# Substitutions in a nanobody against a Prevotellaceae bifunctional nuclease

The target was a bifunctional nuclease from Prevotellaceae, possibly a single domain of the full protein. Its site combined strands, helices and neighbouring loops. The binder was a 124-residue nanobody (VHH). All structures and binding effects were computed predictions, and none was measured.

Target sequence: MCNVRLKFKGLSQILGSDNLVLAVLVDVAEQRQLVIPCDRHQAYQIRLRMDPNMLKERNDLLPEVLAELMPFSFLLTYRFEIYALHEGKYMSCLRNTETGEKKNIRCTDGILLSLITGMEIYADRGLMTKQSAEYNPNFTQMAVPVNVITDKMLEESLRKAIENENYELASSLRDELKKRHPKGDKPETN

Starting nanobody: DVQLVESGGGLVQPGGSLRLSCAYSGSIGSTYAMDWYRQAPGKERELVAGISPGILGDADSTNYADSVKGRFTISRDSAKNTVYLQMNSLKPEDTAVYYCNARNFLRLDGENYWGQGTQVTVSS

Structure prediction before any mutation:
Amino acid sequence: MCNVRLKFKGLSQILGSDNLVLAVLVDVAEQRQLVIPCDRHQAYQIRLRMDPNMLKERNDLLPEVLAELMPFSFLLTYRFEIYALHEGKYMSCLRNTETGEKKNIRCTDGILLSLITGMEIYADRGLMTKQSAEYNPNFTQMAVPVNVITDKMLEESLRKAIENENYELASSLRDELKKRHPKGDKPETN
Amino acid sequence: DVQLVESGGGLVQPGGSLRLSCAYSGSIGSTYAMDWYRQAPGKERELVAGISPGILGDADSTNYADSVKGRFTISRDSAKNTVYLQMNSLKPEDTAVYYCNARNFLRLDGENYWGQGTQVTVSS
Repeated sequence: MCNVRLKFKGLSQILGSDNLVLAVLVDVAEQRQLVIPCDRHQAYQIRLRMDPNMLKERNDLLPEVLAELMPFSFLLTYRFEIYALHEGKYMSCLRNTETGEKKNIRCTDGILLSLITGMEIYADRGLMTKQSAEYNPNFTQMAVPVNVITDKMLEESLRKAIENENYELASSLRDELKKRHPKGDKPETN
Repeated sequence: DVQLVESGGGLVQPGGSLRLSCAYSGSIGSTYAMDWYRQAPGKERELVAGISPGILGDADSTNYADSVKGRFTISRDSAKNTVYLQMNSLKPEDTAVYYCNARNFLRLDGENYWGQGTQVTVSS
């Protein structure tokens, strides 16, 4: 059941990686966090809505214009739900709470919509049990569930972790790569 | 743990120029946006200019208050841990205490750090 209320707190760069940005979601008790990988474009779009000094830069962009045109009842009836993790990808939807009808949406776009409209974010309790970590308010030392990172992201993050002498992170990243490729097969690059 | 020190203020005639500097501690790194604010006597502190680091190697972005566009330029020299505000074509209404501000641009609840301010006076 998607009954764990979450709040978006910000973006975190994984220590030792320029190419990996995480959107940080936290339960309302601020005890558990769920982190959502963002590519470069997704991170930029989220950041643009976080910065109060960039309001003029975003006011007439398509998502903002469409959000202004939505009926007010849309926010009263729809919520953003993150309900599963499948092959490293979070599965999420916009759900009409009156009819049960849903439309799948990319997880980072659901977060973006929540930033723009104030739409509430919920997560499946089972997903939170398996996938969440203890919330660390200092984003620079976040636990990262490496099973949502692509091989390319893992390899780049590993290289950066070694360069930055974060050997604990490097060990975790190396172990995840080995788990994906137990016989030393070449990691997926596409 | 962040310290900011402004300098470069002073008295200048209308039409003149000044360059403000804000030296910051080395712990700021690439996760902080730097802004200049000003506060004239009896008025609220207002944003003048900001510079935000790019994400994933993107170029820094800048923004300006309408009242200073075309006259003021913000820049950053990361090697010197310093942010500058070049102020040209100064007007009496630019008279204020100018403050440097650092904020974590990646957090909705991030803390702001402020310098002590530097006085700029534009007077005939």

Residues were numbered sequentially along each chain, without an antibody numbering scheme. Every substitution was in the binder, and each round was built on and compared with the current lead, initially the starting nanobody.

## The three CDR loops

Round 1 combined D35E in CDR1 with P53Y in CDR2, and the modelled interaction got much weaker. Binder D35 had only grazed target N53, and binder P53 had no consistent partner. The variant could not be placed reliably on the target. Larger side chains or the loss of a rigid proline may have disturbed the loops, but the contacts did not explain the result.

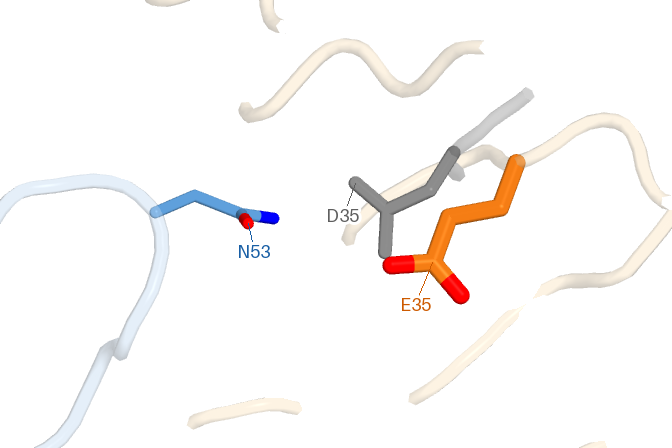
D35E beside target N53, with the old side chain in gray, the new one in orange and the target in blue. Only one of the repeated predictions is pictured each time, with dashes for its possible hydrogen bonds; the text follows the consensus of the predictions, so the two can differ.

With R107L/L108P in CDR3, round 2 was expected to be a far weaker binder. Binder R107 had hydrogen-bonded to the backbone of target P137 and rested against F139. Binder L108 had contacted target F8 and M50 and paired its backbone with K9. No dependable pose remained, possibly because proline lacks a backbone NH and fits poorly into strand pairing.

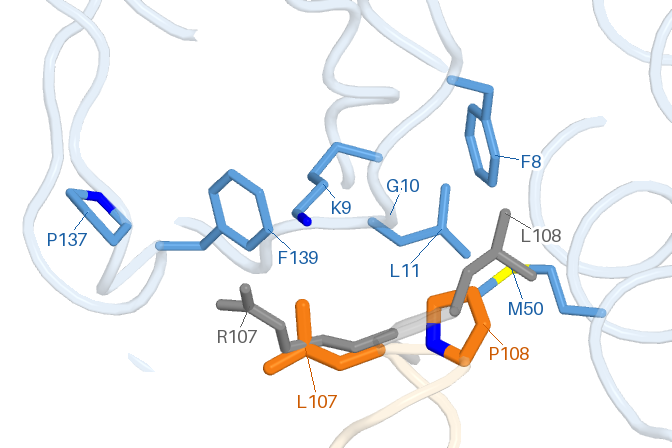
R107L/L108P near target F8, K9, M50, P137 and F139.

Round 3, I55M/L108F, also made the modelled interaction much weaker. The substitutions altered the CDR2 residue lying against target R47 and the CDR3 residue touching target F8 and M50. Both positions stayed hydrophobic, yet the pose became uncertain, and neither change could be blamed individually.

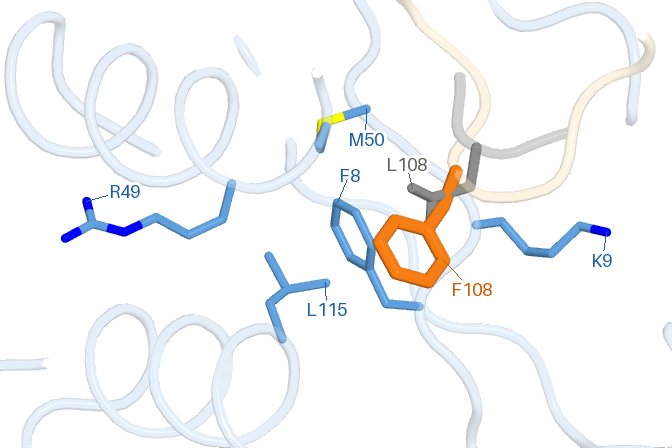
L108F among target F8, K9, R49, M50 and L115.

## CDR2 beside target R40 and R47

In round 4, I55L/L56G left the modelled interaction about the same, so the lead stayed. Binder L55 kept the contact with target R47 and added A43. Glycine gave up the leucine's packing against target D18, N19, V21 and R40, but its backbone hydrogen-bonded to R40, which may have compensated.

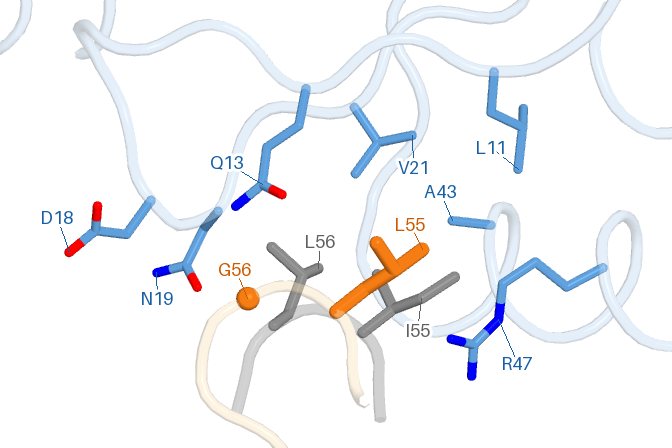
I55L/L56G near target D18, N19, V21, A43 and R47.

Round 5 tried I55Q/L56V, again with little change in predicted binding and no new lead. Binder Q55 lay against target R40 and Y44 instead of R47, and hydrogen-bonded to R40. The smaller binder V56 touched target D18 and made backbone hydrogen bonds to D18 and R40. This part of the loop appeared able to trade packing for polar contacts.

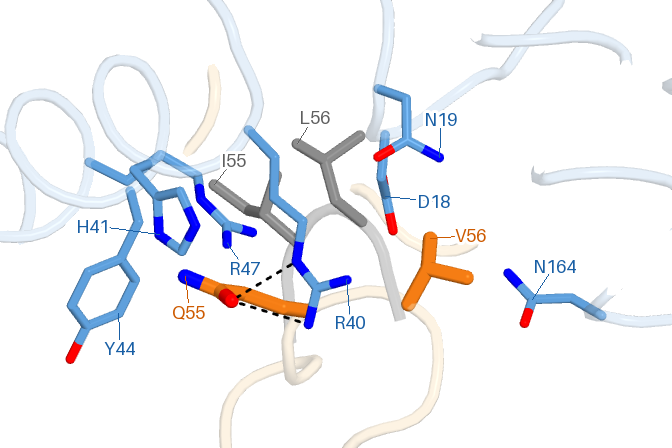
I55Q/L56V near target D18, R40, Y44 and R47.

The S52D/D58N variant of round 6 was expected to be a much weaker binder, and it had no reliable pose. Binder S52 had sat at the edge of target D51, where a new carboxylate could be repelled. Asparagine at binder position 58 also lacked the charge for the salt bridge with target R40. Either effect could have contributed.

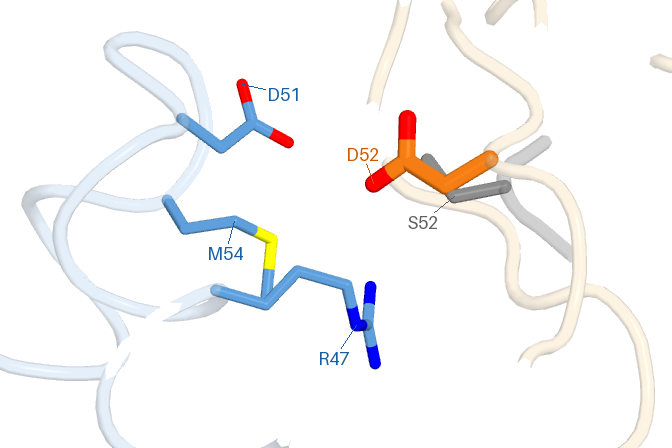
S52D near target R47, D51 and M54.

## CDR3 and the tip of CDR2

Round 7 introduced R103D/F105E into CDR3, and the modelled interaction got weaker. Binder R103 had formed a salt bridge with target D51, while binder F105 had rested on target R47. The variant's placement was uncertain. Putting acidic residues near D51 plausibly replaced attraction with repulsion.

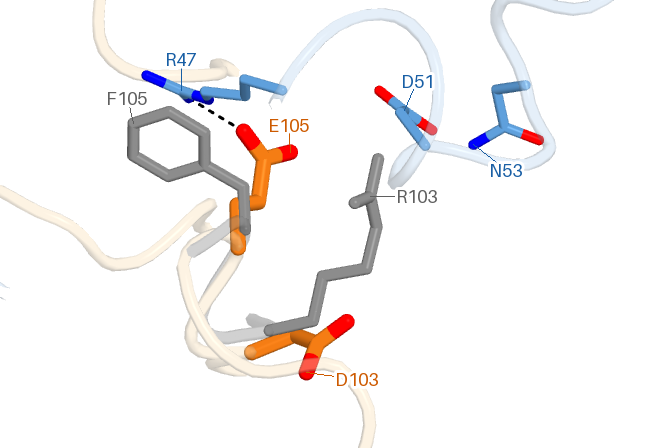
R103D/F105E near target R47, D51 and N53.

For round 8, L56A/R107I, the modelled interaction got stronger, and this variant became the current lead. Binder A56 retained contact with target N19 and R40. Binder I107 lay against target T140, replacing the arginine's contacts with P137 and F139. Binder N104 gained a hydrogen bond to T140 and binder L106 also reached it, while binder D58 settled against target R40. The salt bridge between binder D109 and target K9 was lost. A closer CDR3 fit around T140 may have helped, though the substitutions were not tested separately.

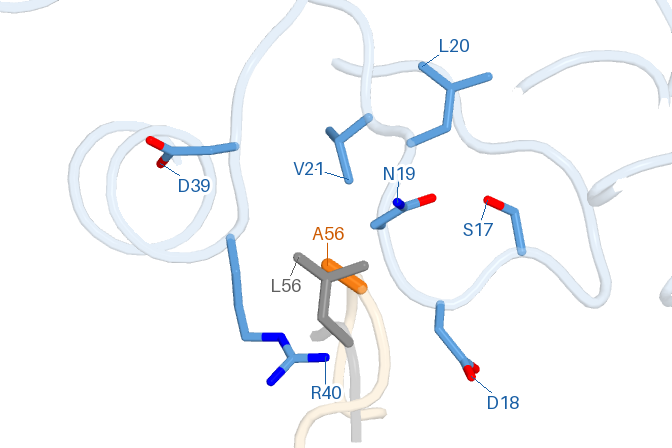
L56A near target D18, N19, V21 and R40.

Round 9, I55P/A56T, was expected to bind about as well as the current lead and was not kept. Binder P55 touched target Y44 in place of Q13, A43 and R47, and binder T56 only brushed target R40. Binder I107 gained target F139, but binder D58 lost its salt bridge and binder N104 its hydrogen bond. The contacts did not explain why these losses cost so little.

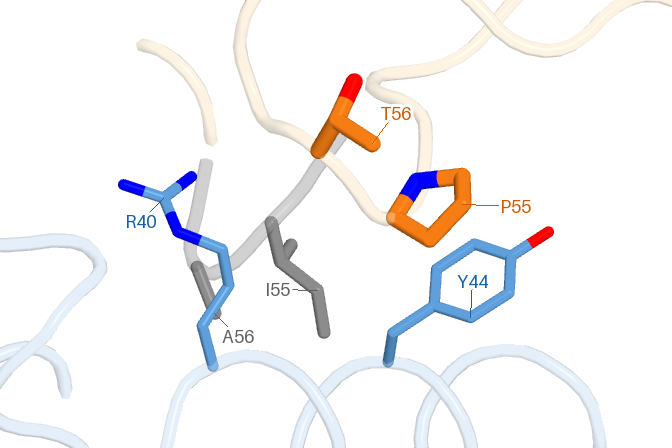
I55P/A56T near target R40 and Y44, with the old binder laid onto the new pose.

F105N/L108Y gave an expected stronger binder in round 10, and both substitutions were carried forward. Binder N105 made only glancing contact with target R47, M50 and D51. Binder Y108 preserved the leucine's contacts with target F8, M50 and L115 and its backbone pairing with K9. The ring may have filled this hydrophobic patch better, although no new partner accounted for the gain. Its acceptance suggested that an aromatic ring at 108 was not in itself the problem in round 3.

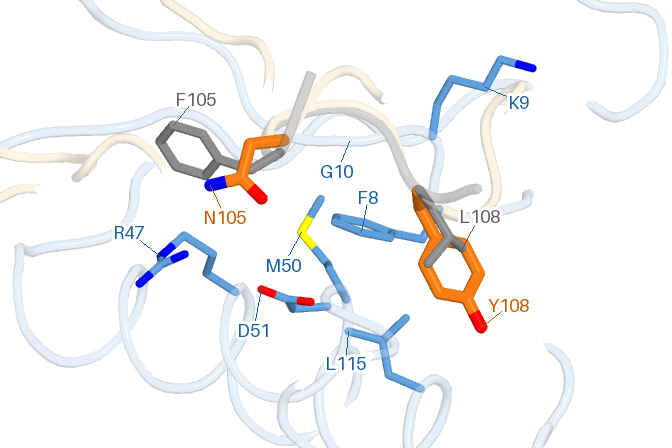
F105N/L108Y near target F8, K9, R47, M50 and L115.

Round 11 brought I55L/A56L, and the modelled interaction got stronger, making this the current lead. Binder L55 contacted target A43 and R47, where isoleucine had touched L11, Q13 and R47. The restored binder L56 spread across target N19, V21 and R40, and its backbone hydrogen-bonded to Q13, whereas alanine's had bonded to R40. Binder N105 moved against target R47, and binder G57 lost a backbone bond to target D18. The leucines may together have covered this surface more fully.

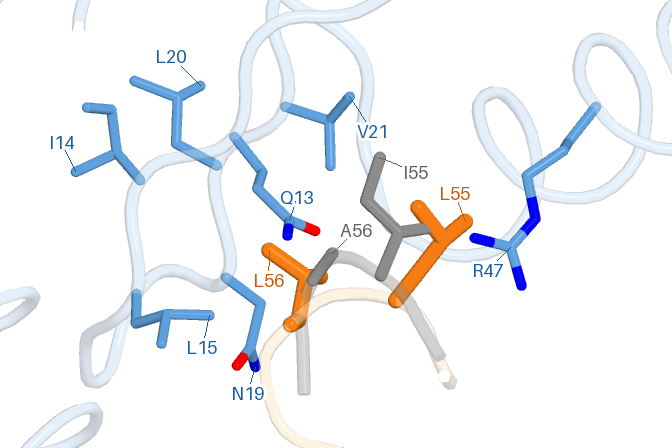
I55L/A56L near target Q13, N19, V21 and R47, with the old binder laid onto the new pose.

## Around target L11, Q13 and D18

After G54L/L106I in round 12, the modelled interaction got much weaker. Binder G54 in CDR2 had been just within reach of target R47. Binder L106 in CDR3 had paired its backbone with target L11 and nestled against L11, Q13 and T140. No trustworthy pose emerged. Leucine may have crowded the glycine's position, or isoleucine's branching near the backbone may have fitted poorly.

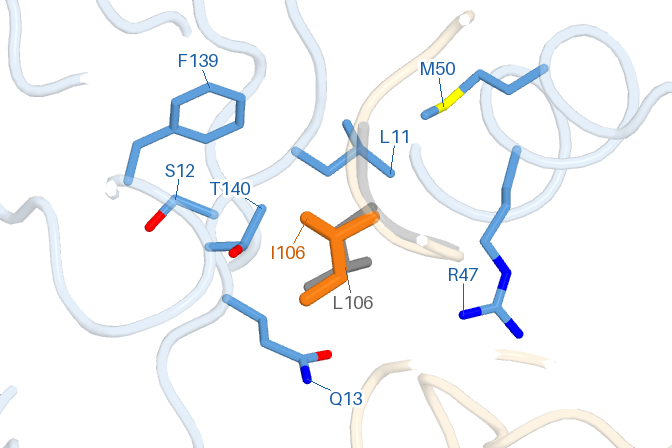
L106I near target L11, Q13 and T140, with the variant laid onto the earlier design's pose.

Round 13, S30M/L56W, was expected to be a far weaker binder. In CDR1, binder S30 had skimmed target E168, and methionine found no steady partner. Binder W56 kept target N19, V21 and R40 and added packing and a hydrogen bond at D18. However, the backbone bond to target Q13 disappeared, as did the contact between binder N105 and target R47. The bulky indole may have displaced the loops.

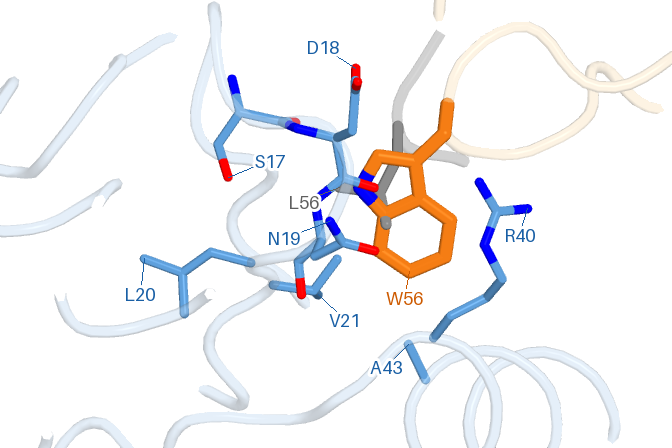
L56W near target D18, N19, V21 and R40.

The modelled interaction also got weaker with D35G/G57W in round 14. Glycine removed the hydrogen bond that binder D35 by then made to target N53. Binder W57 lay against target D18, whereas G57 had only grazed target N164. Binder S52 and N63 gained hydrogen bonds around target D51 and N53, but binder L56 lost target R40 and binder R103 lost its salt bridge. The new contacts apparently did not offset those losses.

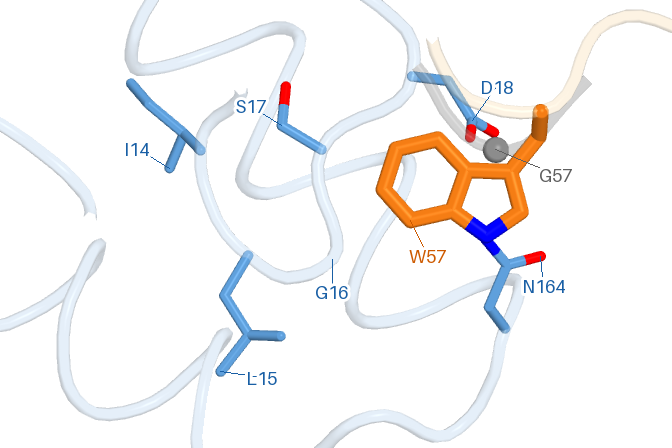
G57W near target G16, S17, D18 and N164.

## The loops facing target T140 and R47

In round 15, N104H/N105F made the modelled interaction stronger and became the current lead. Binder H104 stayed against target T140 without the asparagine's hydrogen bond. The restored binder F105 lay on target R47, which also gained a hydrogen bond from binder S52. An aromatic ring can pair favorably with arginine, but F105 could not take sole credit, particularly as its removal had accompanied a gain in round 10.

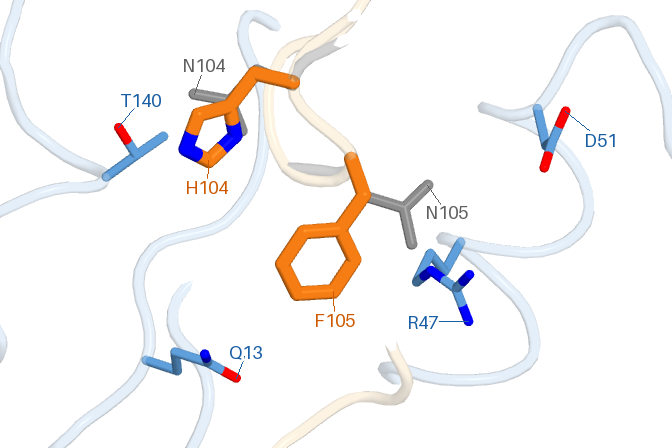
N104H/N105F near target Q13, R47, D51 and T140.

Round 16 tested H104L/L106F, which was expected to be a weaker binder. Binder L104 scarcely reached target T140. Binder F106 kept the backbone pairing with target L11 and touched L11 and T140, but lost Q13. Hydrogen bonds from binder Y37 to target N53 and binder S52 to target R47 vanished, while others formed at target D51 and R47. This suggested a shifted, less favorable fit.

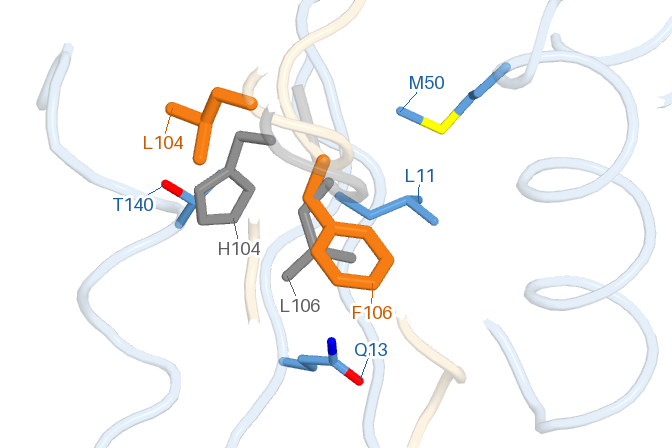
H104L/L106F near target L11, Q13, M50 and T140.

With L55F/D58S in round 17, the modelled interaction got weaker. Binder F55 added target L11 and Y44 to the A43 and R47 contacts, but binder S58 could not maintain the salt bridge with target R40. The backbone of binder L56 switched from target Q13 to R40, and binder S52 lost its bond to target R47. The ring's bulk, the missing charge or both may have been responsible.

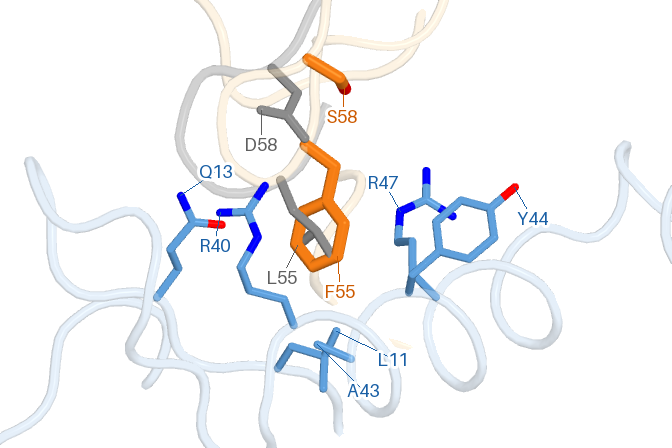
L55F/D58S near target L11, R40, A43, Y44 and R47.

Round 18, L55F/L56G, was expected to be a much weaker binder. It replaced the leucine touching target A43 and R47 and removed the side chain spanning target Q13, D18, V21 and R40. No reliable pose was found. Since G56 had been tolerated beside L55 in round 4, F55 or the changed background probably mattered.

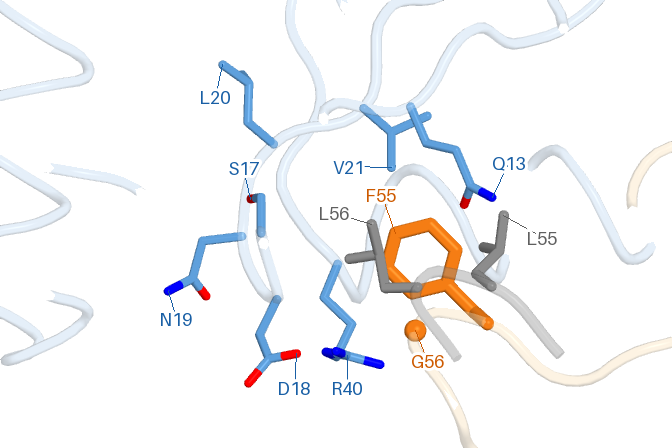
L55F/L56G near target Q13, D18, V21 and R40, with the variant laid onto the earlier design's pose.

## The whole interface

The best design came from round 15 and differed from the start by I55L/N104H/R107I/L108Y, with L56 and F105 back at their original identities. It had a confidently predicted interface and was expected to be a far stronger binder than the starting nanobody.

Final nanobody: DVQLVESGGGLVQPGGSLRLSCAYSGSIGSTYAMDWYRQAPGKERELVAGISPGLLGDADSTNYADSVKGRFTISRDSAKNTVYLQMNSLKPEDTAVYYCNARHFLIYDGENYWGQGTQVTVSS

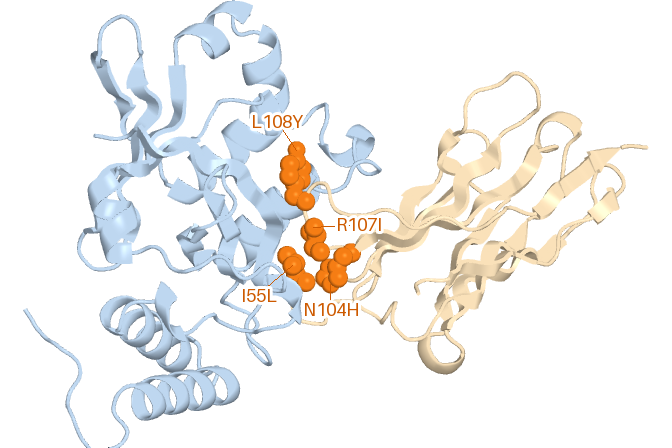
The final complex, with the target in pale blue, the binder in pale orange and side chains that differ from the start as orange spheres.

Because substitutions came in pairs, individual preferences remained inferences. In CDR3, the predictions favored backbone pairing from binder L106 and Y108 to target L11 and K9, with the tyrosine covering target F8, M50 and L115. Binder H104, L106 and I107 gathered around target T140. Binder F105 lay on target R47, though asparagine was also tolerated there.

In CDR2, the predictions favored leucines at binder positions 55 and 56, against target A43 and R47 and across target Q13, D18, V21 and R40. Smaller residues at 56 were also accepted. Complementary charges surrounded these contacts: binder D58, R103 and framework D66 paired with target R40, D51 and K56, respectively. Binder S52 hydrogen-bonded to target R47, while binder D35, Y37 and L47 met target N53.

The predictions disfavored variants with acidic residues near target D51, proline at binder position 108, replacements for binder D35, D58 or L106, leucine at binder position 54, or large aromatic side chains at binder positions 55 to 57.